Side-chain swaps in an antibody Fv against a helix-turn-helix protein

The site on this target, a helix-turn-helix domain-containing protein, sets exposed aromatic rings beside acidic and basic side chains, on helices and the loop between them. A binder must cover the nonpolar surface without leaving the neighboring polar groups cut off from both water and partners.

Target sequence: MTLNDQLRHLPKFLTVREVADFTFCHDRTVRRWIRSGTLSALETPEGLRIPRRELRRFLGLQEAS

Starting Fv: VH: EVQLVQSGAEVKKPGASVKVSCKASGYTFTFYKMHWVRQAPGQGLEWIGGISISIDRTVYRRKFQGRVTMTADTSTSTVYMELSSLRSEDTAVYYCARNGRDTDFEVWGQGTLVTVSS VL: DVQVTQSPSSLSASVGDRVTITCRSSQSHLLYDGDNQLSWYLHKPGKAPQLLIYEVSDRASGVPDRFSGSGSGTDFTLTISSLQPEDFATYYCMQEYIRSYTFGQGTKVEIK

In silico complex, binder last:
């Protein structure tokens, strides 16, 4: 299963924890990406949310359509 | 108290497999990743791979791809690492290590010596 | 894969000396910059490794303030301001990258 295929099974909007699990990084690393602007996130009443499409772009993967 | 307790030393022949266990206690098992690191005699530390337990997802260093399998049993809070097709250069002390939310490998198991000899 | 090179491979020092160890990491062709995800470990024979510094410069819990980390980009430094008898050990840096963790080859700090 390719990385792009694995990404397809994730929610359309991810929490910081879910991004960290997928990238195998720390939550703090993901928050640093968001804080620096290299990864875009939406602020919601329930916390930060990262669009799956944005994660795909961040990782340099092609859109699967 | 957070602890990682590993299974005992193993002696194996070339071509065999070894499965090392790492039992976690003192924290919520599914909240953290578990990593495996080894050190062969006279060599440095080498990351083998890890598992994100909550989503049962593994990442392996390319060198070990196809020979290593990591699994977790949430009912016993235990992670396993199995290494197949053993060679003499796989002789090493194998460690499990847990990352923190904000830190890298902050908690380590005591190590498991695996000896591969004919 | 990310490559990580430490310098020196070994050094001899006396109690009270200031010791510096450097670590240089490479980048893969991914667009992600991993330069702020470097940690340092201490390892003594017969014991598990011990985390000293994470995220370049943050000391782990219980680590004495004589240990400090610095750096940016691909070049990082661990400094021991006044070497103590318990500090004779092998030190490793580790670079976190997306889906990859790489240790440097280690620096053995020996008594002079």
């Amino acid at each position: 299963m390719t990385l792009n295929d694995q990404l397809r099974h994730l929610p359309k909007f991810l929490t910081v924890r879910e991004v960290a699990d997928f990238t195998f990084c720390h939550d703090r690393t993901v928050r640093r990406w968001i804080r620096s602007g290299t990864l875009s996130a939406l602020e919601t009443p329930e916390g930060l949310r990262i669009p799956r499409r944005e994660l795909r772009r961040f990782l340099g993967l092609q859109e699967a359509s | 108290e957070v602890q990682l307790v590993q299974s005992g030393a193993e002696v194996k022949k070339p071509g065999a497999s070894v499965k090392v266990s790492c039992k976690a206690s003192g924290y919520t098992f599914t909240f953290y990743k578990m990593h495996w690191v080894r050190q062969a005699p006279g060599q440095g530390l080498e990351w083998i791979g890890g598992i994100s337990i909550s989503i049962d997802r593994t990442v392996y260093r390319r060198k070990f791809q196809g020979r290593v399998t990591m699994t977790a049993d949430t009912s016993t809070s235990t992670v396993y690492m199995e290494l197949s097709s053993l060679r003499s250069e796989d002789t090493a002390v194998y460690y499990c290590a847990r990352n923190g939310r904000d830190t890298d490998f902050e908690v380590w198991g005591q190590g498991t010596l695996v000896t591969v000899s004919s | 894969d990310v490559q990580v090179t430490q310098s020196p491979s070994s050094l001899s020092a006396s109690v009270g000396d200031r010791v510096t160890i450097t670590c240089r990491s490479s980048q893969s062709h991914l667009l992600y910059d991993g330069d702020n995800q470097l940690s340092w470990y201490l390892h003594k024979p017969g014991k598990a490794p011990q985390l000293l510094i994470y995220e370049v410069s943050d000391r782990a819990s219980g680590v004495p303030d004589r240990f400090s980390g610095s750096g940016s980009g691909t070049d990082f430094t661990l400094t021991i301001s006044s070497l103590q008898p318990e500090d004779f050990a092998t030190y490793y840096c580790m670079q976190e990258y997306i889906r990859s963790y790489t240790f440097g080859q280690g620096t053995k700090v020996e008594i002079k």

Binder residues carry HC (heavy chain) or LC (light chain), and residues without a prefix belong to the target. Numbering is sequential along each chain. All structures here are computed, and every effect on binding is a prediction rather than a measurement. Each round modifies the parent, the best design so far, and a swap is kept only if it improves on that parent.

In round 1, the binder bearing LC D58→Q is predicted to engage the target about as tightly as the parent does. The CDR-L2 aspartate forms a salt bridge with R28, whereas glutamine finds no lasting contact. New contacts elsewhere, including a hydrogen bond from the HC D102 backbone to R28, may offset the loss.

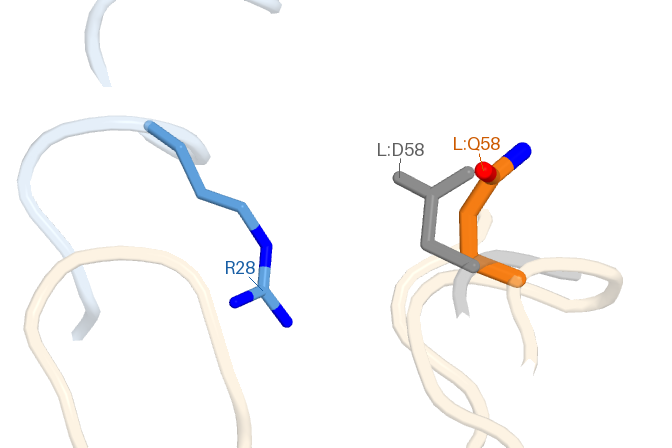
LC D58→Q beside R28, with the old side chain in gray, the new one in orange and the target in blue. These views use one predicted model apiece and draw its polar contacts as dashes; the discussion ignores those that don't recur across predictions.

In round 2, LC Q37→F is a step backward in predicted binding. This CDR-L1 glutamine hydrogen-bonds to T29 and lies against T29 and R32. A phenyl ring cannot make that bond and may be too bulky, but the variant yields no reliable structure against which to check either idea.

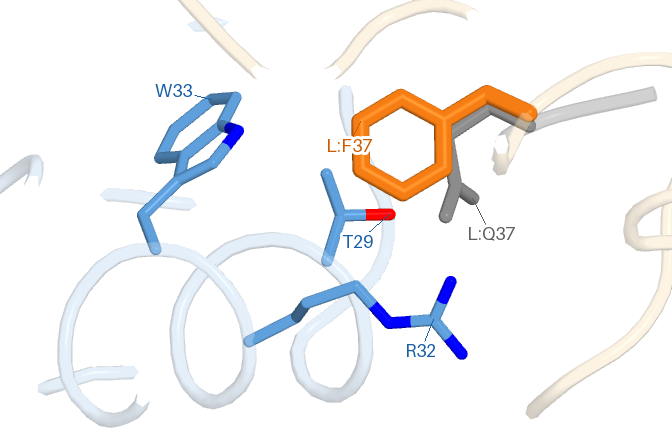
LC Q37→F with T29, R32 and W33.

The modeled complex of round 3 suggests that LC E55→Q leaves binding essentially unchanged. The CDR-L2 glutamate forms salt bridges with R28 and R32. Glutamine gives these up, and the bridge from LC D58 to R28 also goes, but the amide still rests on R28 and hydrogen-bonds to it. A neutral polar partner seems sufficient here.

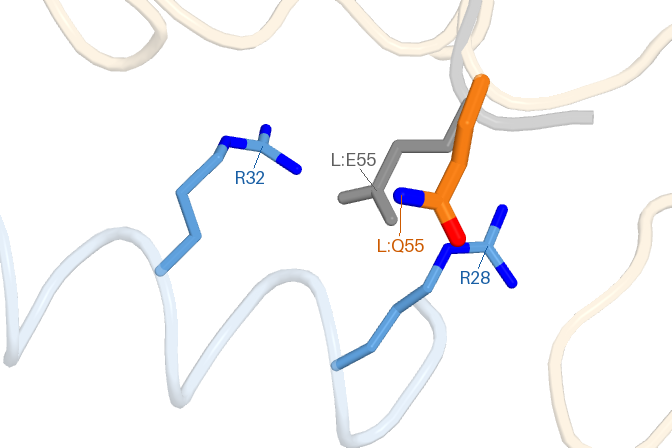
LC E55→Q with R28 and R32.

With HC R57→W present in round 4, the binder's hold is expected to stay about the same. The CDR-H2 arginine lies against F22, and tryptophan extends that contact to L3 and Q6. However, LC R99 loses touch with L3, so the larger ring may partly be taking over surface that was already covered.

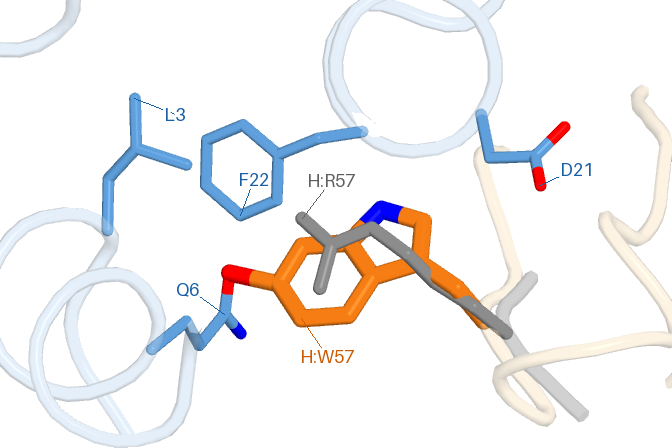
HC R57→W with L3, Q6, D21 and F22.

In round 5, HC F31→E/HC R57→F is predicted to be beneficial for binding, and the variant becomes the parent. In CDR-H1, phenylalanine only grazes R17, while the replacing glutamate hydrogen-bonds to it through its own backbone. HC F57 keeps the contact with F22 and adds Q6, and HC I55 also settles against F22. An acid near arginine and a ring against a ring are both plausible gains, but neither swap is tested alone.

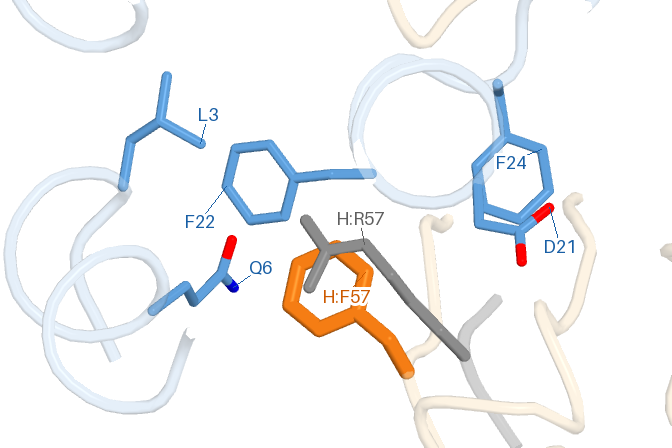
HC R57→F with L3, Q6, D21, F22 and F24.

With HC D102→K in round 6, the modeled complex seems more loosely bound. The CDR-H3 aspartate rests against R28 and hydrogen-bonds to its backbone, whereas lysine only brushes H26 and R28. Lysine's ammonium group cannot accept a hydrogen bond and brings positive charge near an arginine, both likely costs.

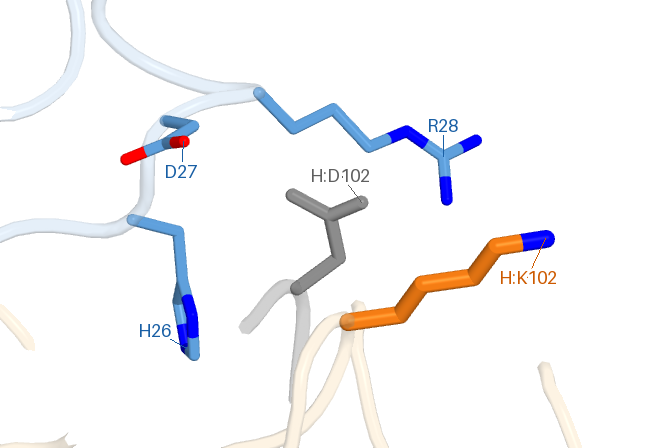
HC D102→K with H26, D27 and R28.

In round 7, the binder bearing HC I55→P is computed to engage the target about as tightly as the parent. Isoleucine at this CDR-H2 position touches D21 and F22, while proline keeps only D21, and the hydrogen bonds from HC S52 and HC S54 to D21 disappear. A new contact between HC F57 and L10 may compensate in part.

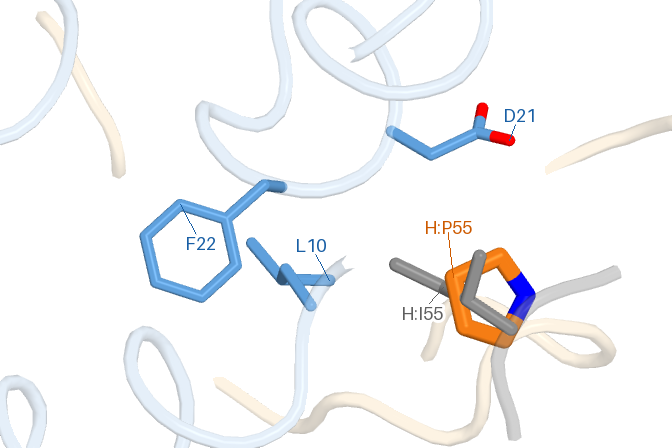
HC I55→P with L10, D21 and F22.

In round 8, HC D102→Q/LC D35→Y is neither a gain nor a loss in predicted binding. Glutamine loses the hydrogen bond to the R28 backbone and makes only glancing contact. In CDR-L1, tyrosine lies against R32, which the aspartate scarcely reaches. A loss and a gain may cancel, though the pair cannot establish this.

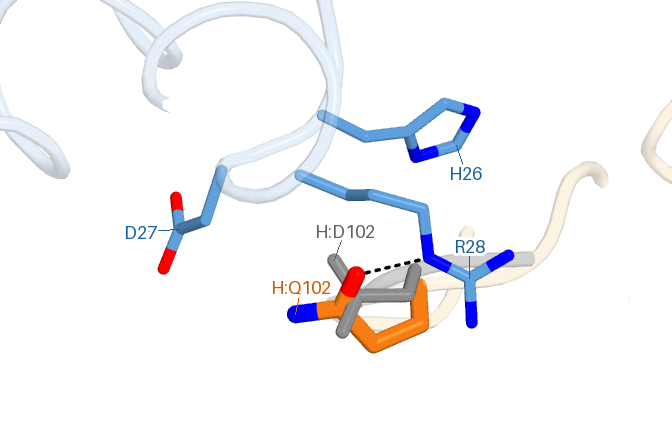
HC D102→Q with H26, D27 and R28.

Modeling in round 9 suggests that HC G50→Y loosens binding greatly. This CDR-H2 glycine sits just within reach of F24, a ring already flanked by HC K33, HC H35, HC V59 and LC Y101. The variant cannot be placed on the target with confidence, so crowding of this pocket is a likely explanation rather than a visible one.

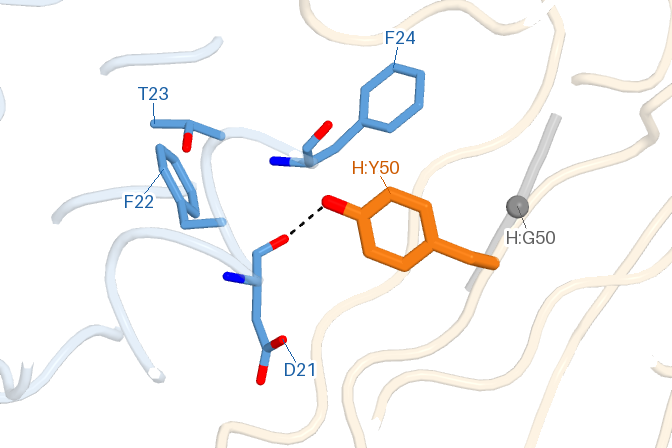
HC G50→Y with D21, F22, T23 and F24.

Provided LC E96→S is present, as in round 10, the binder's hold is expected to tighten, and the swap is carried forward. The CDR-L3 glutamate hydrogen-bonds to H26, while serine has no persistent target contact. Elsewhere, HC R101 and HC D102 gain hydrogen bonds to the backbones of R17 and D27, respectively, as HC K33 loses its bond to the C25 backbone. The benefit may be indirect: a small neutral residue could avoid the cost of burying a charge and let CDR-H3 sit closer.

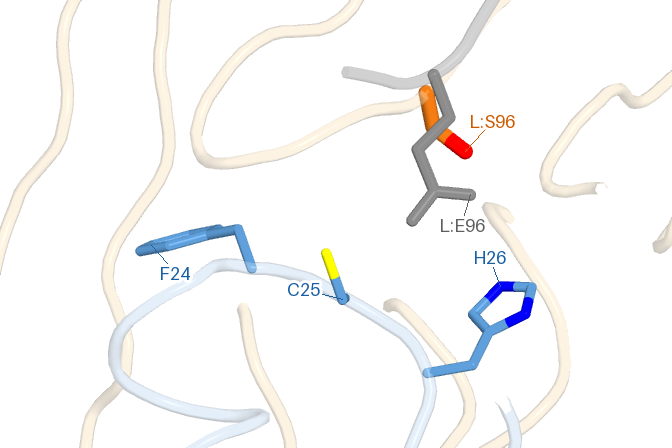
LC E96→S with F24, C25 and H26.

For predicted binding, HC S52→I in round 11 is neutral. Isoleucine keeps this CDR-H2 serine's contacts with D21 and F24 but not its hydrogen bond to the D21 backbone. HC S54 and HC I55 also lose contacts, while HC W47 reaches F24 and HC F57 reaches M1 and H9. The added packing appears to balance the losses.

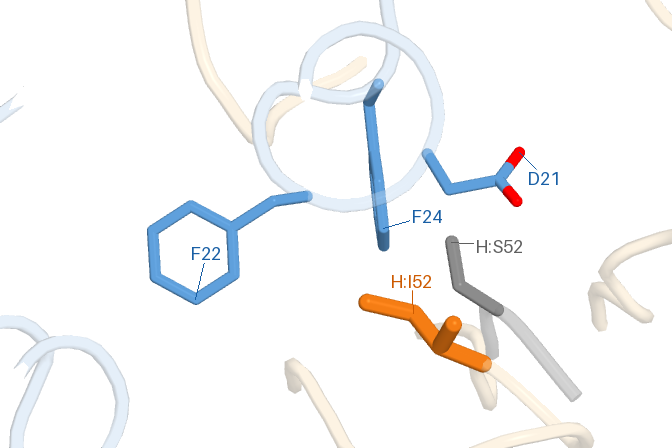
HC S52→I with D21, F22 and F24.

With HC G50→V/LC Q37→L in round 12, the computed complex seems more loosely bound. Valine meets F24, but HC H35 loses contact with that ring. In the parent, LC Q37 lies against C25 and H26 and hydrogen-bonds to T29 and the H26 backbone, whereas leucine merely skims T29. Either swap, or both, could be responsible.

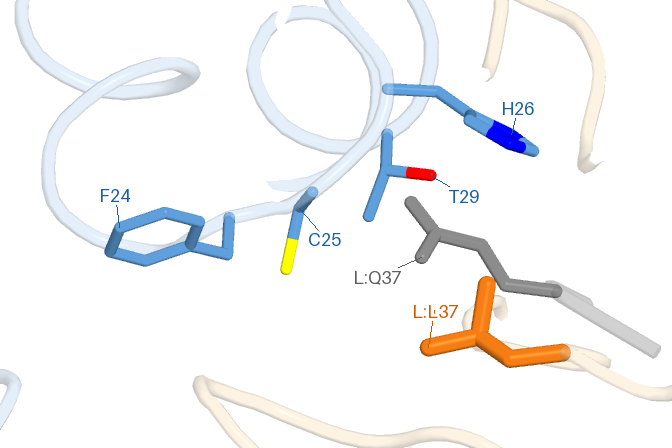
LC Q37→L with F24, C25, H26 and T29.

In round 13, the binder bearing LC R99→M is predicted to engage the target more tightly than the parent, which it replaces. Methionine gives up this CDR-L3 arginine's hydrogen bonds to Q6 and the F22 backbone. It retains the packing against L3, F22 and T23 and the main-chain hydrogen bond with T23, while HC F57 gains contact with L3 and F24. This largely nonpolar patch probably suits an uncharged, flexible side chain better.

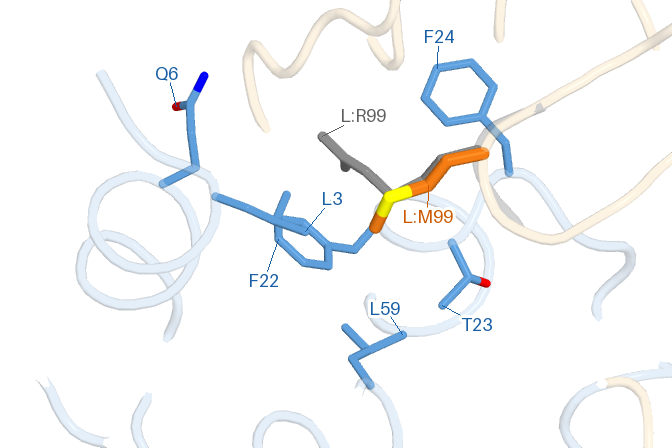
LC R99→M with L3, Q6, F22, T23, F24 and L59.

In terms of predicted binding, HC D102→L in round 14 is a step backward. Despite the nearby like charge of D27, the aspartate hydrogen-bonds to the backbones of D27 and R28. Leucine only leans on R28, and neighboring HC R101 loses its contacts with R17 and its salt bridge with D21. As with lysine, removing the hydrogen-bond acceptor seems to unsettle the loop.

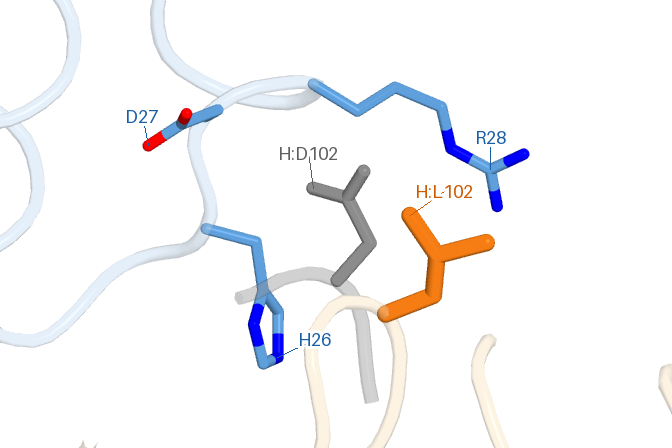
HC D102→L with H26, D27 and R28.

The modeled complex of round 15 suggests that HC G50→D loosens binding. Aspartate presses against F24, which glycine hardly contacts, but HC K33 and HC H35 lose their hold on the ring, and the salt bridge from HC K33 to D21 breaks. A side chain here apparently disrupts the pocket, and a carboxylate is also a poor neighbor for a phenyl ring.

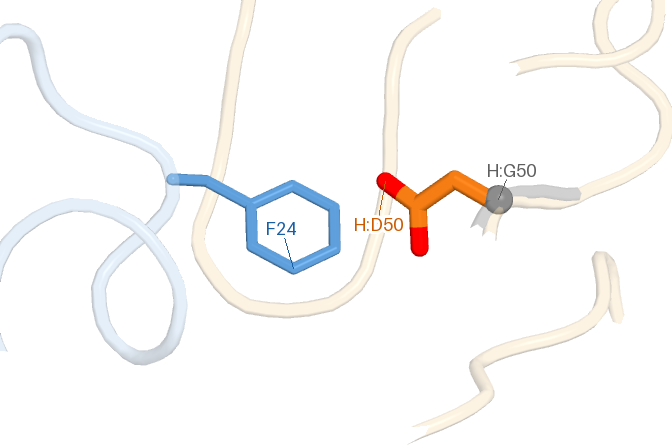
HC G50→D beside F24, with the old binder superimposed on the new pose.

The best design overall is that of round 13, which carries HC F31→E/HC R57→F/LC E96→S/LC R99→M. It is predicted to bind far better than the starting Fv, and its interface is modeled with confidence.

Final Fv: VH: EVQLVQSGAEVKKPGASVKVSCKASGYTFTEYKMHWVRQAPGQGLEWIGGISISIDFTVYRRKFQGRVTMTADTSTSTVYMELSSLRSEDTAVYYCARNGRDTDFEVWGQGTLVTVSS VL: DVQVTQSPSSLSASVGDRVTITCRSSQSHLLYDGDNQLSWYLHKPGKAPQLLIYEVSDRASGVPDRFSGSGSGTDFTLTISSLQPEDFATYYCMQSYIMSYTFGQGTKVEIK

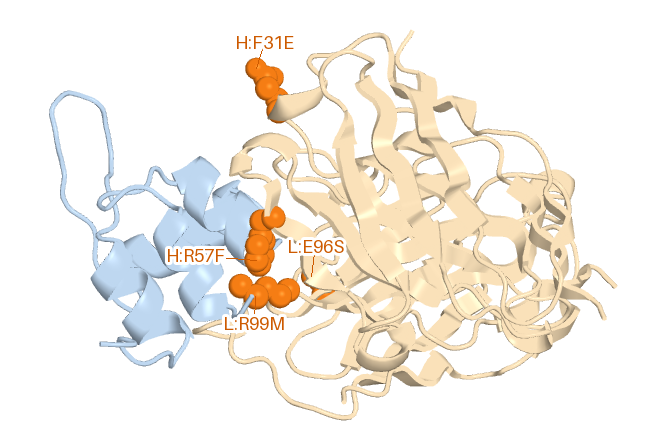
The whole final complex, with the target in pale blue, the binder in pale orange and the side chains that differ from the start as orange spheres.

The predictions favor a binder that encloses F24 with HC K33, HC H35, HC V59 and LC Y101 while leaving room for it with glycine at HC 50. Nearby they favor nonpolar cover: LC M99 and HC F57 over L3 and F22, and LC I98 against W33, F58 and L59. Of these three, only methionine is supported by an isolated swap, since HC F57 arrives with HC E31 and LC I98 is never varied. Along H26 to T29, they favor hydrogen-bonding side chains, namely glutamine at LC 37 and aspartate at HC 102, with a small neutral residue at LC 96. HC K33 and HC R101 supply positive partners for D21, whereas the charge at either LC 55 or LC 58 appears dispensable, and HC 52 and HC 55 tolerate the swaps tried. The predictions argue against added bulk at HC 50, nonpolar residues at LC 37, lysine or leucine at HC 102, and a return to the original charged residues at LC 96 and LC 99.